Biochemist: What is the target, and where does the binder sit?

Structural biologist: It is a B3 domain-containing protein from Fagaceae, possibly just one domain. The site combines hydrophobic strand residues with neighbouring loops and an acidic helical edge.

Biochemist: The target sequence is: MKLDGHQVEKGEGPIGFDPRVIKKRITDSEIRGEGRLRLPVVGVKEHILPNWDKECVGSIKIGEQVAVTVWDCDTKSKHQLFFNKETGTNATYSFIGQWIEEFVSRKGLKKDDEIGLYWDQINLRFCFSILNQASSD

The starting minibinder, 71 residues long, is: QSRQRRINRFQYRMYKFQIRRLEKALKEEAGLGGAEARQARQRKRRMLRQLKKKFREFLAEVKRQEAAAAQ

Modelled complex:
């Protein structure tokens, strides 16, 4: 009987299969107290900034730090960081502020963990997940 | 507190931006025929309703924060 299937659960695949998700492997410097998570530039330009107000994008481009909420999808908790664009020859986008305290120490992140990140347009926040934990060798 | 004010300002601007963006899209798509076009507009209207609800809740929360800070 197929008629009782009119109310289908919202489709949800694992976060890592969503094409809007930015994937990144954690580096040693991001664990060792650099105080920041560097984000893939192409992913930020394609999946984050197009959803932002032009004045906010302009602030980022001139080096201002924007206070943002990052939702941890694994623990269902909100965390506050700053988002900025580093200038120079290897310009990139980063989460800064309490990155070590709020994520590395709290979640036990380690080198080569793979994380996923996307922008939630309804709640106007980043969403963060660990996609793959590195092997403990 | 100034960190919270910066977060609030950012979120306020983002809500306004996203709502305007959806309203503009619905205006530009008005009158397009076909089931796919109608379904696309319906999805945008649902998202717009959710965003407006979230925006009202956000504004109420900001008022509560300001009232608490004034005590």
């Amino acid at each position: 009987m197929k008629l009782d299937g009119h109310q289908v659960e919202k489709g949800e695949g694992p976060i890592g299969f969503d094409p809007r998700v930015i994937k990144k492997r954690i580096t040693d410097s991001e664990i060792r107290g650099e105080g920041r998570l560097r984000l893939p530039v192409v992913g930020v330009k394609e999946h984050i900034l197009p959803n932002w107000d032009k004045e906010c994008v302009g602030s980022i481009k001139i080096g201002e730090q924007v206070a943002v909420t990052v939702w941890d999808c694994d623990t269902k908790s909100k965390h506050q960081l700053f988002f900025n664009k580093e200038t120079g020859t290897n310009a990139t986008y980063s989460f800064i502020g309490q990155w070590i305290e709020e994520f590395v120490s709290r979640k036990g992140l380690k080198k080569d963990d793979e994380i996923g990140l996307y922008w939630d347009q309804i709640n106007l926040r980043f969403c963060f997940s660990i996609l793959n934990q590195a092997s403990s060798d | 507190q100034s960190r919270q004010r910066r977060i609030n300002r950012f979120q306020y601007r983002m809500y306004k931006f996203q709502i305007r963006r959806l309203e503009k899209a619905l205006k530009e798509e008005a009158g397009l025929g076909g089931a796919e076009a109608r379904q696309a507009r319906q999805r945008k209207r649902r998202m717009l309703r959710q965003l407006k609800k979230k925006f009202r809740e956000f504004l109420a929360e900001v008022k509560r924060q300001e009232a608490a800070a004034a005590q």

How should I read the results?

Structural biologist: Structures and outcomes alike are computed, so experiments might show something different.

Biochemist: What does R13Q/Q18H do in the binder's first helix?

Structural biologist: It is predicted to be harmful. In the parent, the best design so far, Arg13 forms salt bridges with target Asp53 and Glu55, and Gln18 hydrogen-bonds to target Asn51's backbone. Losing the charge may matter, but the variant has no reliable placement.

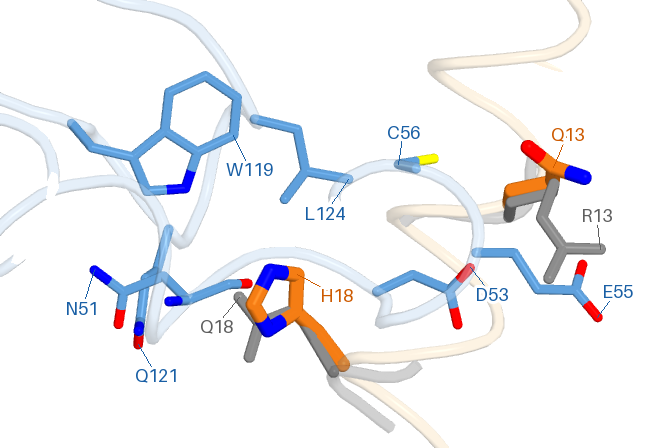
R13Q/Q18H near target Asn51, Asp53 and Glu55, with old side chains gray, new ones orange and target residues blue. In every panel, a dashed line is a polar contact in that particular model; the text follows the consensus of the predictions, so the two can differ.

Biochemist: And R13H/R21M?

Structural biologist: It is inferior by the score. Histidine is a poor substitute in salt bridges, and methionine cannot reproduce Arg21's hydrogen bonds to target Asn51 and the Pro50 backbone. Either could contribute, though the new pose is uncertain.

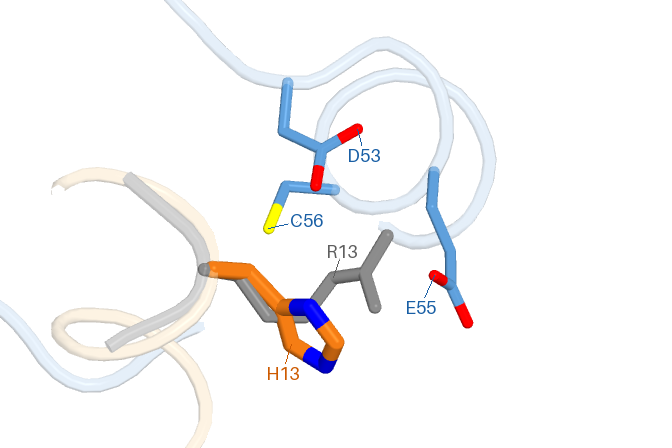
R13H beside target Asp53, Glu55 and Cys56.

Biochemist: What about Y15F/K54L, one change in each helix?

Structural biologist: That is expected to reduce affinity. Tyr15 rests on target Leu124, while Lys54 lies against target Ile122 and hydrogen-bonds to Asn123. Leucine's side chain cannot make that bond, a possible cause, but the new contacts are unresolved.

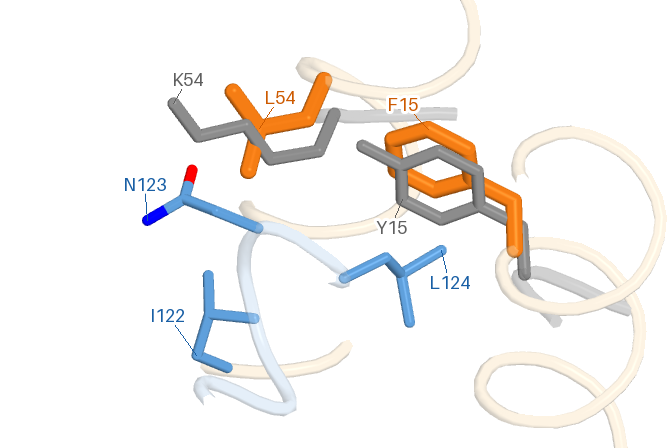
Y15F/K54L with target Ile122, Asn123 and Leu124.

Biochemist: How does F17K/R21Y fare?

Structural biologist: It is expected to be a weaker binder. It replaces both the ring lying against target Asn51, Trp52 and Asp53 and the arginine bonded to target Pro50 and Asn51. No dependable pose emerges, and the two effects cannot be separated.

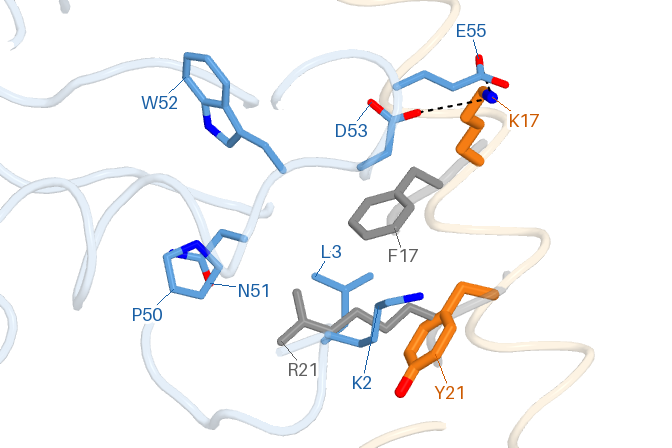
F17K/R21Y near target Pro50, Asn51, Trp52 and Asp53.

Biochemist: What happens with R3M/K44H?

Structural biologist: It is superior by the score and becomes the parent. Arg3 touched target Gln80 and bonded to its backbone; Met3 spreads across target Ala67, Gln80, Leu81 and Phe82. A flexible nonpolar chain plausibly suits this strand surface. Binder Gln4 and Gln11 also gain hydrogen bonds to target Gln80 and the Asn123 backbone, respectively. Position 44 has no steady contact either way, so Met3 is the likelier, though unproven, contributor.

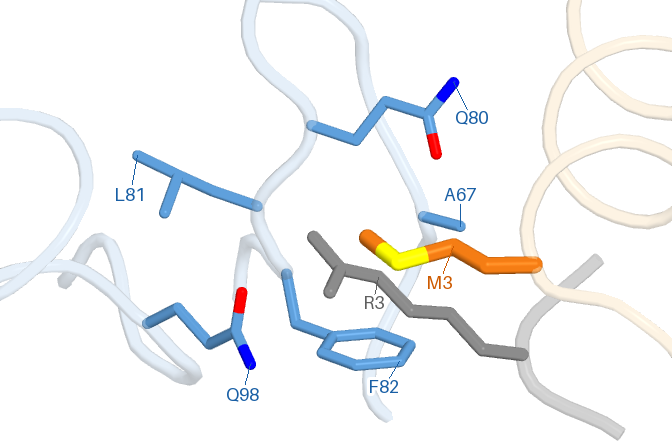
R3M beside target Ala67, Gln80, Leu81 and Phe82.

Biochemist: And M3N/F10M?

Structural biologist: It is predicted to be very harmful. Asn3 only grazes target Ala67 and Phe82. Phe10 sat among target Trp52, Cys56, Val66 and Trp119, whereas Met10 loses the tryptophans. The binder shifts, and its new Gln4 and Gln11 bonds disappear, suggesting that hydrophobic packing holds the helix in position.

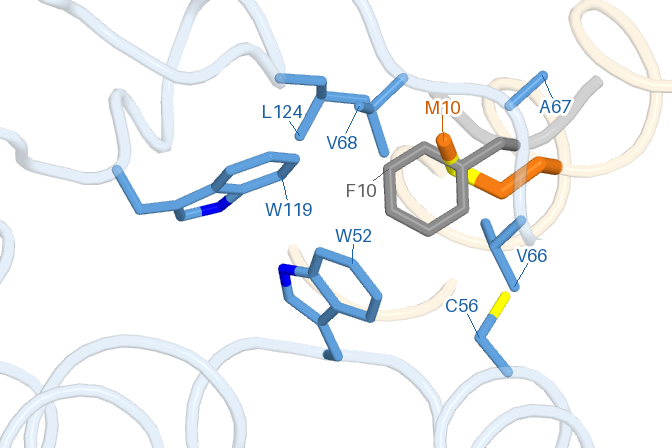
F10M among target Trp52, Cys56, Val66 and Trp119.

Biochemist: What comes of M14Q/F17Y?

Structural biologist: It is expected to enhance affinity, and both changes are kept. Gln14 retains methionine's contacts with target Trp52 and Leu124 while adding hydrogen bonds to Asp53's side chain and backbone. Tyr17 lies against target Trp52 and Asp53, as phenylalanine did. The added bonds may explain the gain, although neither change is tested alone.

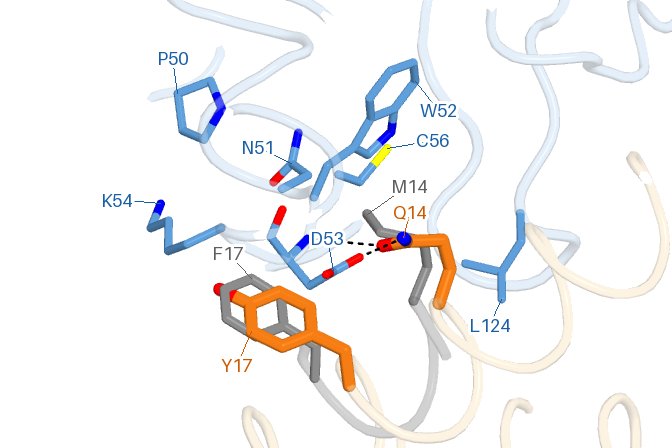
M14Q/F17Y with target Trp52, Asp53 and Leu124.

Biochemist: How about F10Y/H44G?

Structural biologist: It is far inferior by the score, with no trustworthy placement. His44 merely brushes target Pro14 and Ile15, but Phe10 occupies a hydrophobic pocket, which may have no room or partner for tyrosine's hydroxyl.

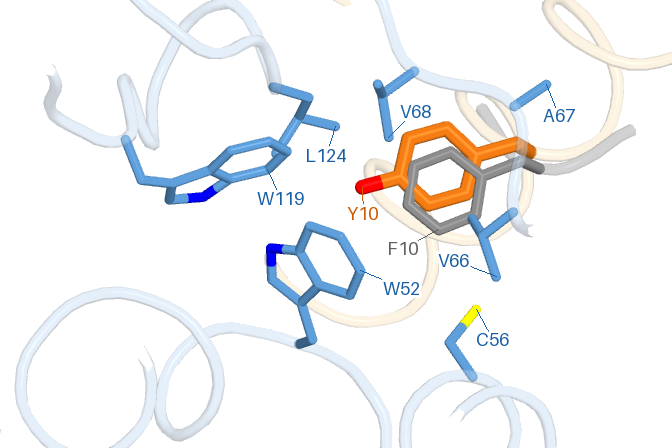
F10Y among target Trp52, Val66, Val68 and Trp119.

Biochemist: And F10R/R21L?

Structural biologist: It is expected to be a much weaker binder. Arg21 touches target Ile15 in this parent, and Arg10 would bring a charge into Phe10's nonpolar pocket. That seems costly, but the variant's geometry is too uncertain to confirm it.

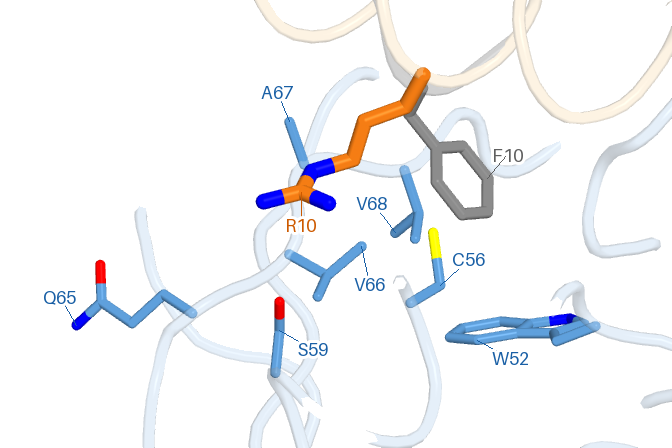
F10R near target Trp52, Cys56, Val66 and Val68.

Biochemist: What does R6K/Q18R do?

Structural biologist: It is predicted to be helpful and is carried forward. Arg6 rested on target Ala67, while Lys6 only skims Ala67 and Phe82. Arg18 stays against target Gln121 but here lacks Gln18's hydrogen bonds to that residue and the Asn51 backbone. These contacts do not explain the improvement.

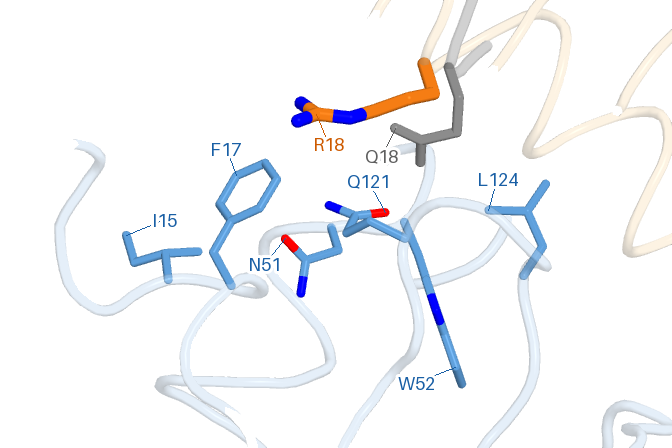
Q18R beside target Asn51, Trp52 and Gln121.

Biochemist: What about M3I/R43H?

Structural biologist: It is about level by the score, so the parent stays. Ile3 keeps target Gln80 and Phe82 but loses Ala67 and Leu81, and His43 gives up a glancing contact with target Glu12. Another aliphatic side chain apparently serves at position 3.

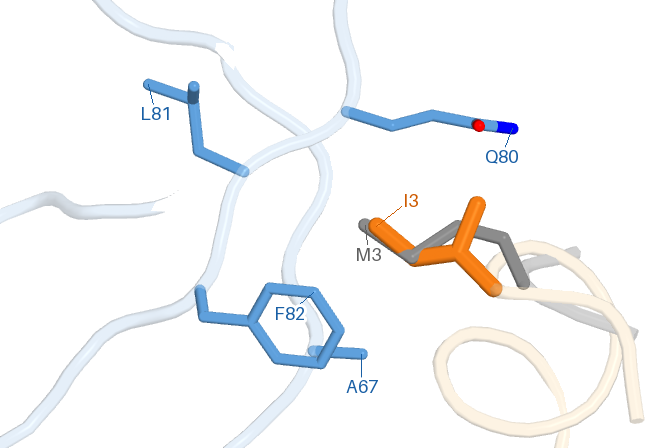
M3I with target Ala67, Gln80, Leu81 and Phe82.

Biochemist: How does F10P/K54R fare?

Structural biologist: It is expected to reduce affinity sharply, and no pose is convincing. Proline removes the pocket-filling ring and may distort the first helix. Replacing Lys54 could also disturb contacts with target Ile122 and Asn123.

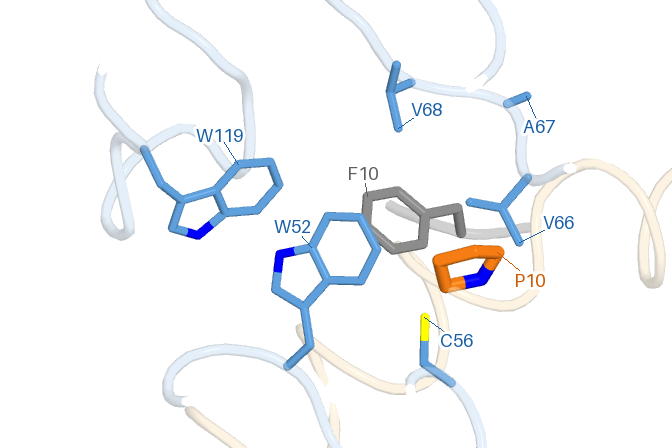
F10P among target Trp52, Cys56, Val66 and Trp119.

Biochemist: And I7V/K53R?

Structural biologist: It is predicted to be harmless, but is not adopted. The smaller Val7 covers target Ala67, Val68 and Gln80 as isoleucine does, and binder position 53 has no lasting contact either way. Gln11 gains a bond to target Asn123's backbone without evident benefit.

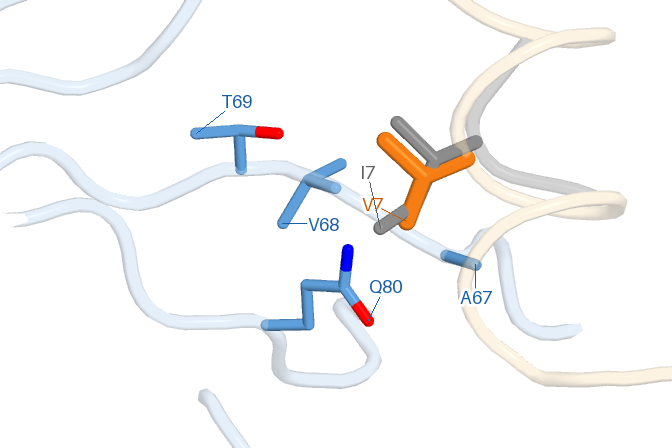
I7V beside target Ala67, Val68 and Gln80.

Biochemist: What happens with Y17N/R56P?

Structural biologist: It is expected to be a stronger binder and becomes the parent. Asn17 keeps tyrosine's contact with target Asp53 but loses Trp52, while binder Gln11 settles against target Leu124. Position 56, in the second helix, has no steady contact before or after, and proline usually strains helices, so the reason for the gain is unclear.

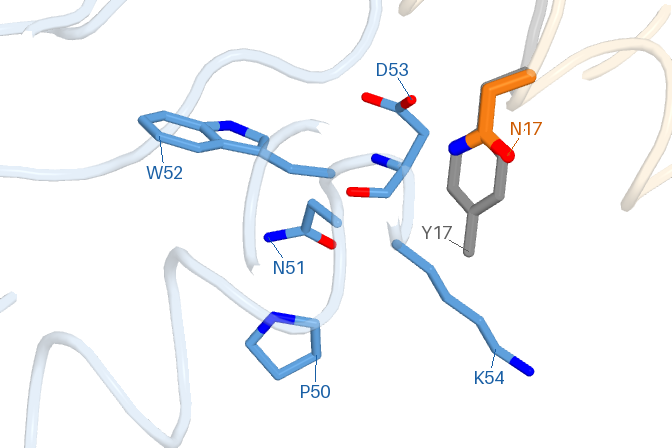
Y17N near target Asn51, Trp52 and Asp53.

Biochemist: How about M3Y/Q14A?

Structural biologist: It is far inferior by the score. Tyr3 retains only target Phe82, and Ala14 only target Leu124, losing Trp52 and the Asp53 hydrogen bonds. Binder Asn17 gains a bond to Asp53, but Arg13's salt bridge to it and Arg21's bond to target Pro50 vanish. An oversized ring and a truncated polar chain could both contribute.

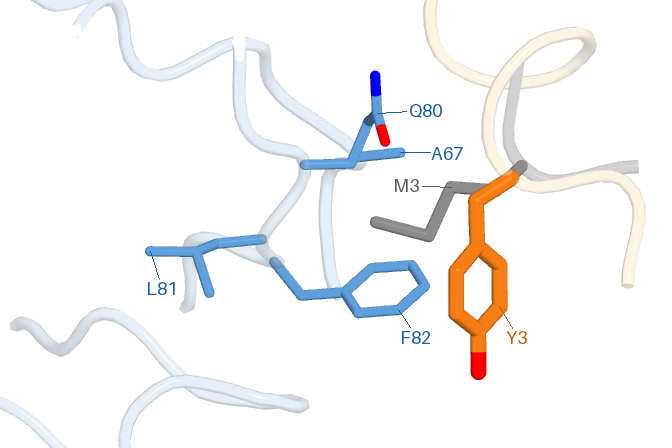
M3Y beside target Ala67, Gln80, Leu81 and Phe82.

Biochemist: What does I7V/K24D do?

Structural biologist: It is predicted to be neutral, and the parent remains. Val7 again preserves the contacts with target Ala67, Val68 and Gln80, and position 24 has no stable partner with either charge. Gln11 stops packing against target Leu124 at no apparent cost.

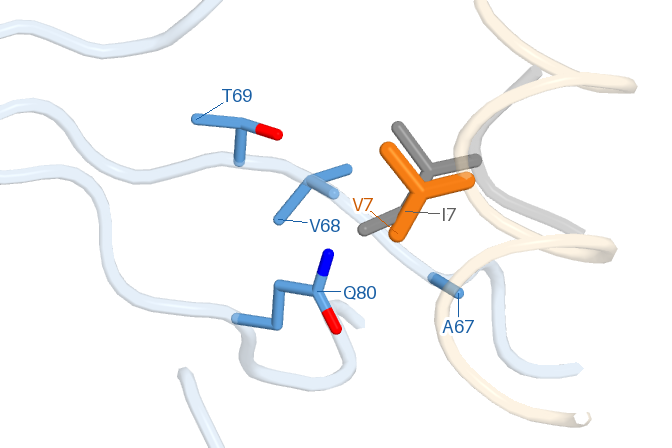
I7V with target Ala67, Val68, Thr69 and Gln80.

Biochemist: And Q11L/R46W?

Structural biologist: That is expected to reduce affinity. Leu11 still touches target Leu124 but loses glutamine's bond to its backbone. Trp46 grazes target Ile122, where arginine had no steady contact. Binder Tyr15 loses its bond to Ile122's backbone, while Asn17 gains one to target Asn51's backbone. The lost bonds to the loop may outweigh the additions.

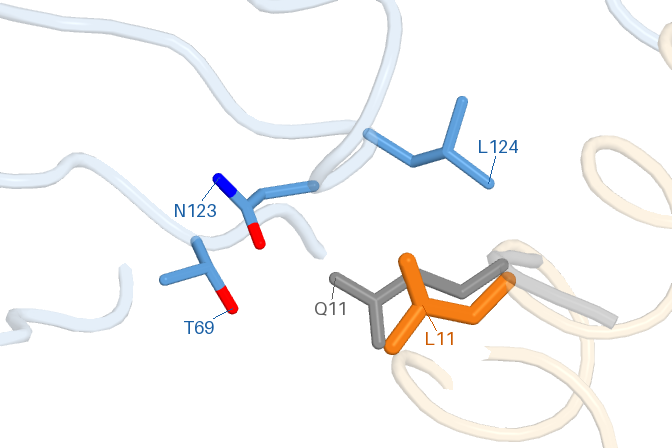
Q11L near target Thr69, Asn123 and Leu124.

Biochemist: Which design is best overall?

Structural biologist: The one carrying R3M/R6K/M14Q/F17N/Q18R/K44H/R56P. It is far superior to the start by the score, with a confidently predicted interface.

Its sequence is: QSMQRKINRFQYRQYKNRIRRLEKALKEEAGLGGAEARQARQRHRRMLRQLKKKFPEFLAEVKRQEAAAAQ

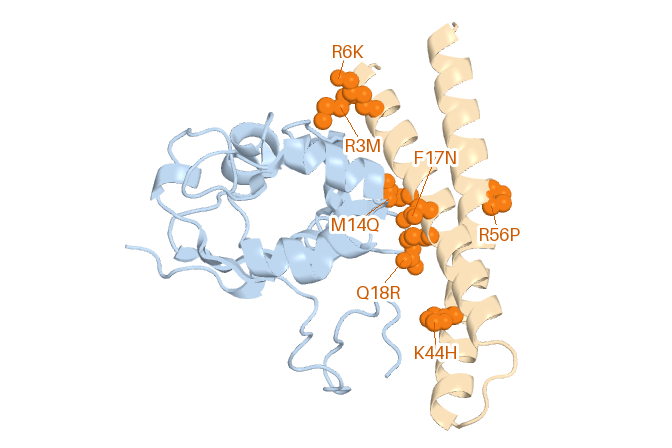
The final complex, with the target pale blue, the binder pale orange and side chains that differ from the start as orange spheres.

Biochemist: So what does this target want from a binder?

Structural biologist: The predictions favor a hydrophobic stripe along the first helix: methionine or isoleucine at position 3 against target Gln80 and Phe82, isoleucine or valine at 7 over target Ala67 and Val68, and phenylalanine at 10 beside target Trp52 and Trp119.

Further along, they favor polar partners: Gln11 for target Leu124's backbone, Arg13 for the acidic Asp53 and Glu55, Gln14 and Asn17 at target Asp53, Arg18 at target Gln121, and Arg21 for target Pro50's backbone. Binder Tyr15 and the second helix's Met47, Gln50, Leu51 and Lys54 hold the target loop around Ile122.

They disfavor replacing Phe10, putting asparagine or tyrosine at position 3, and removing the polar or charged groups at 11, 13, 14 and 21. Because the changes come in pairs, each single-position preference remains an inference.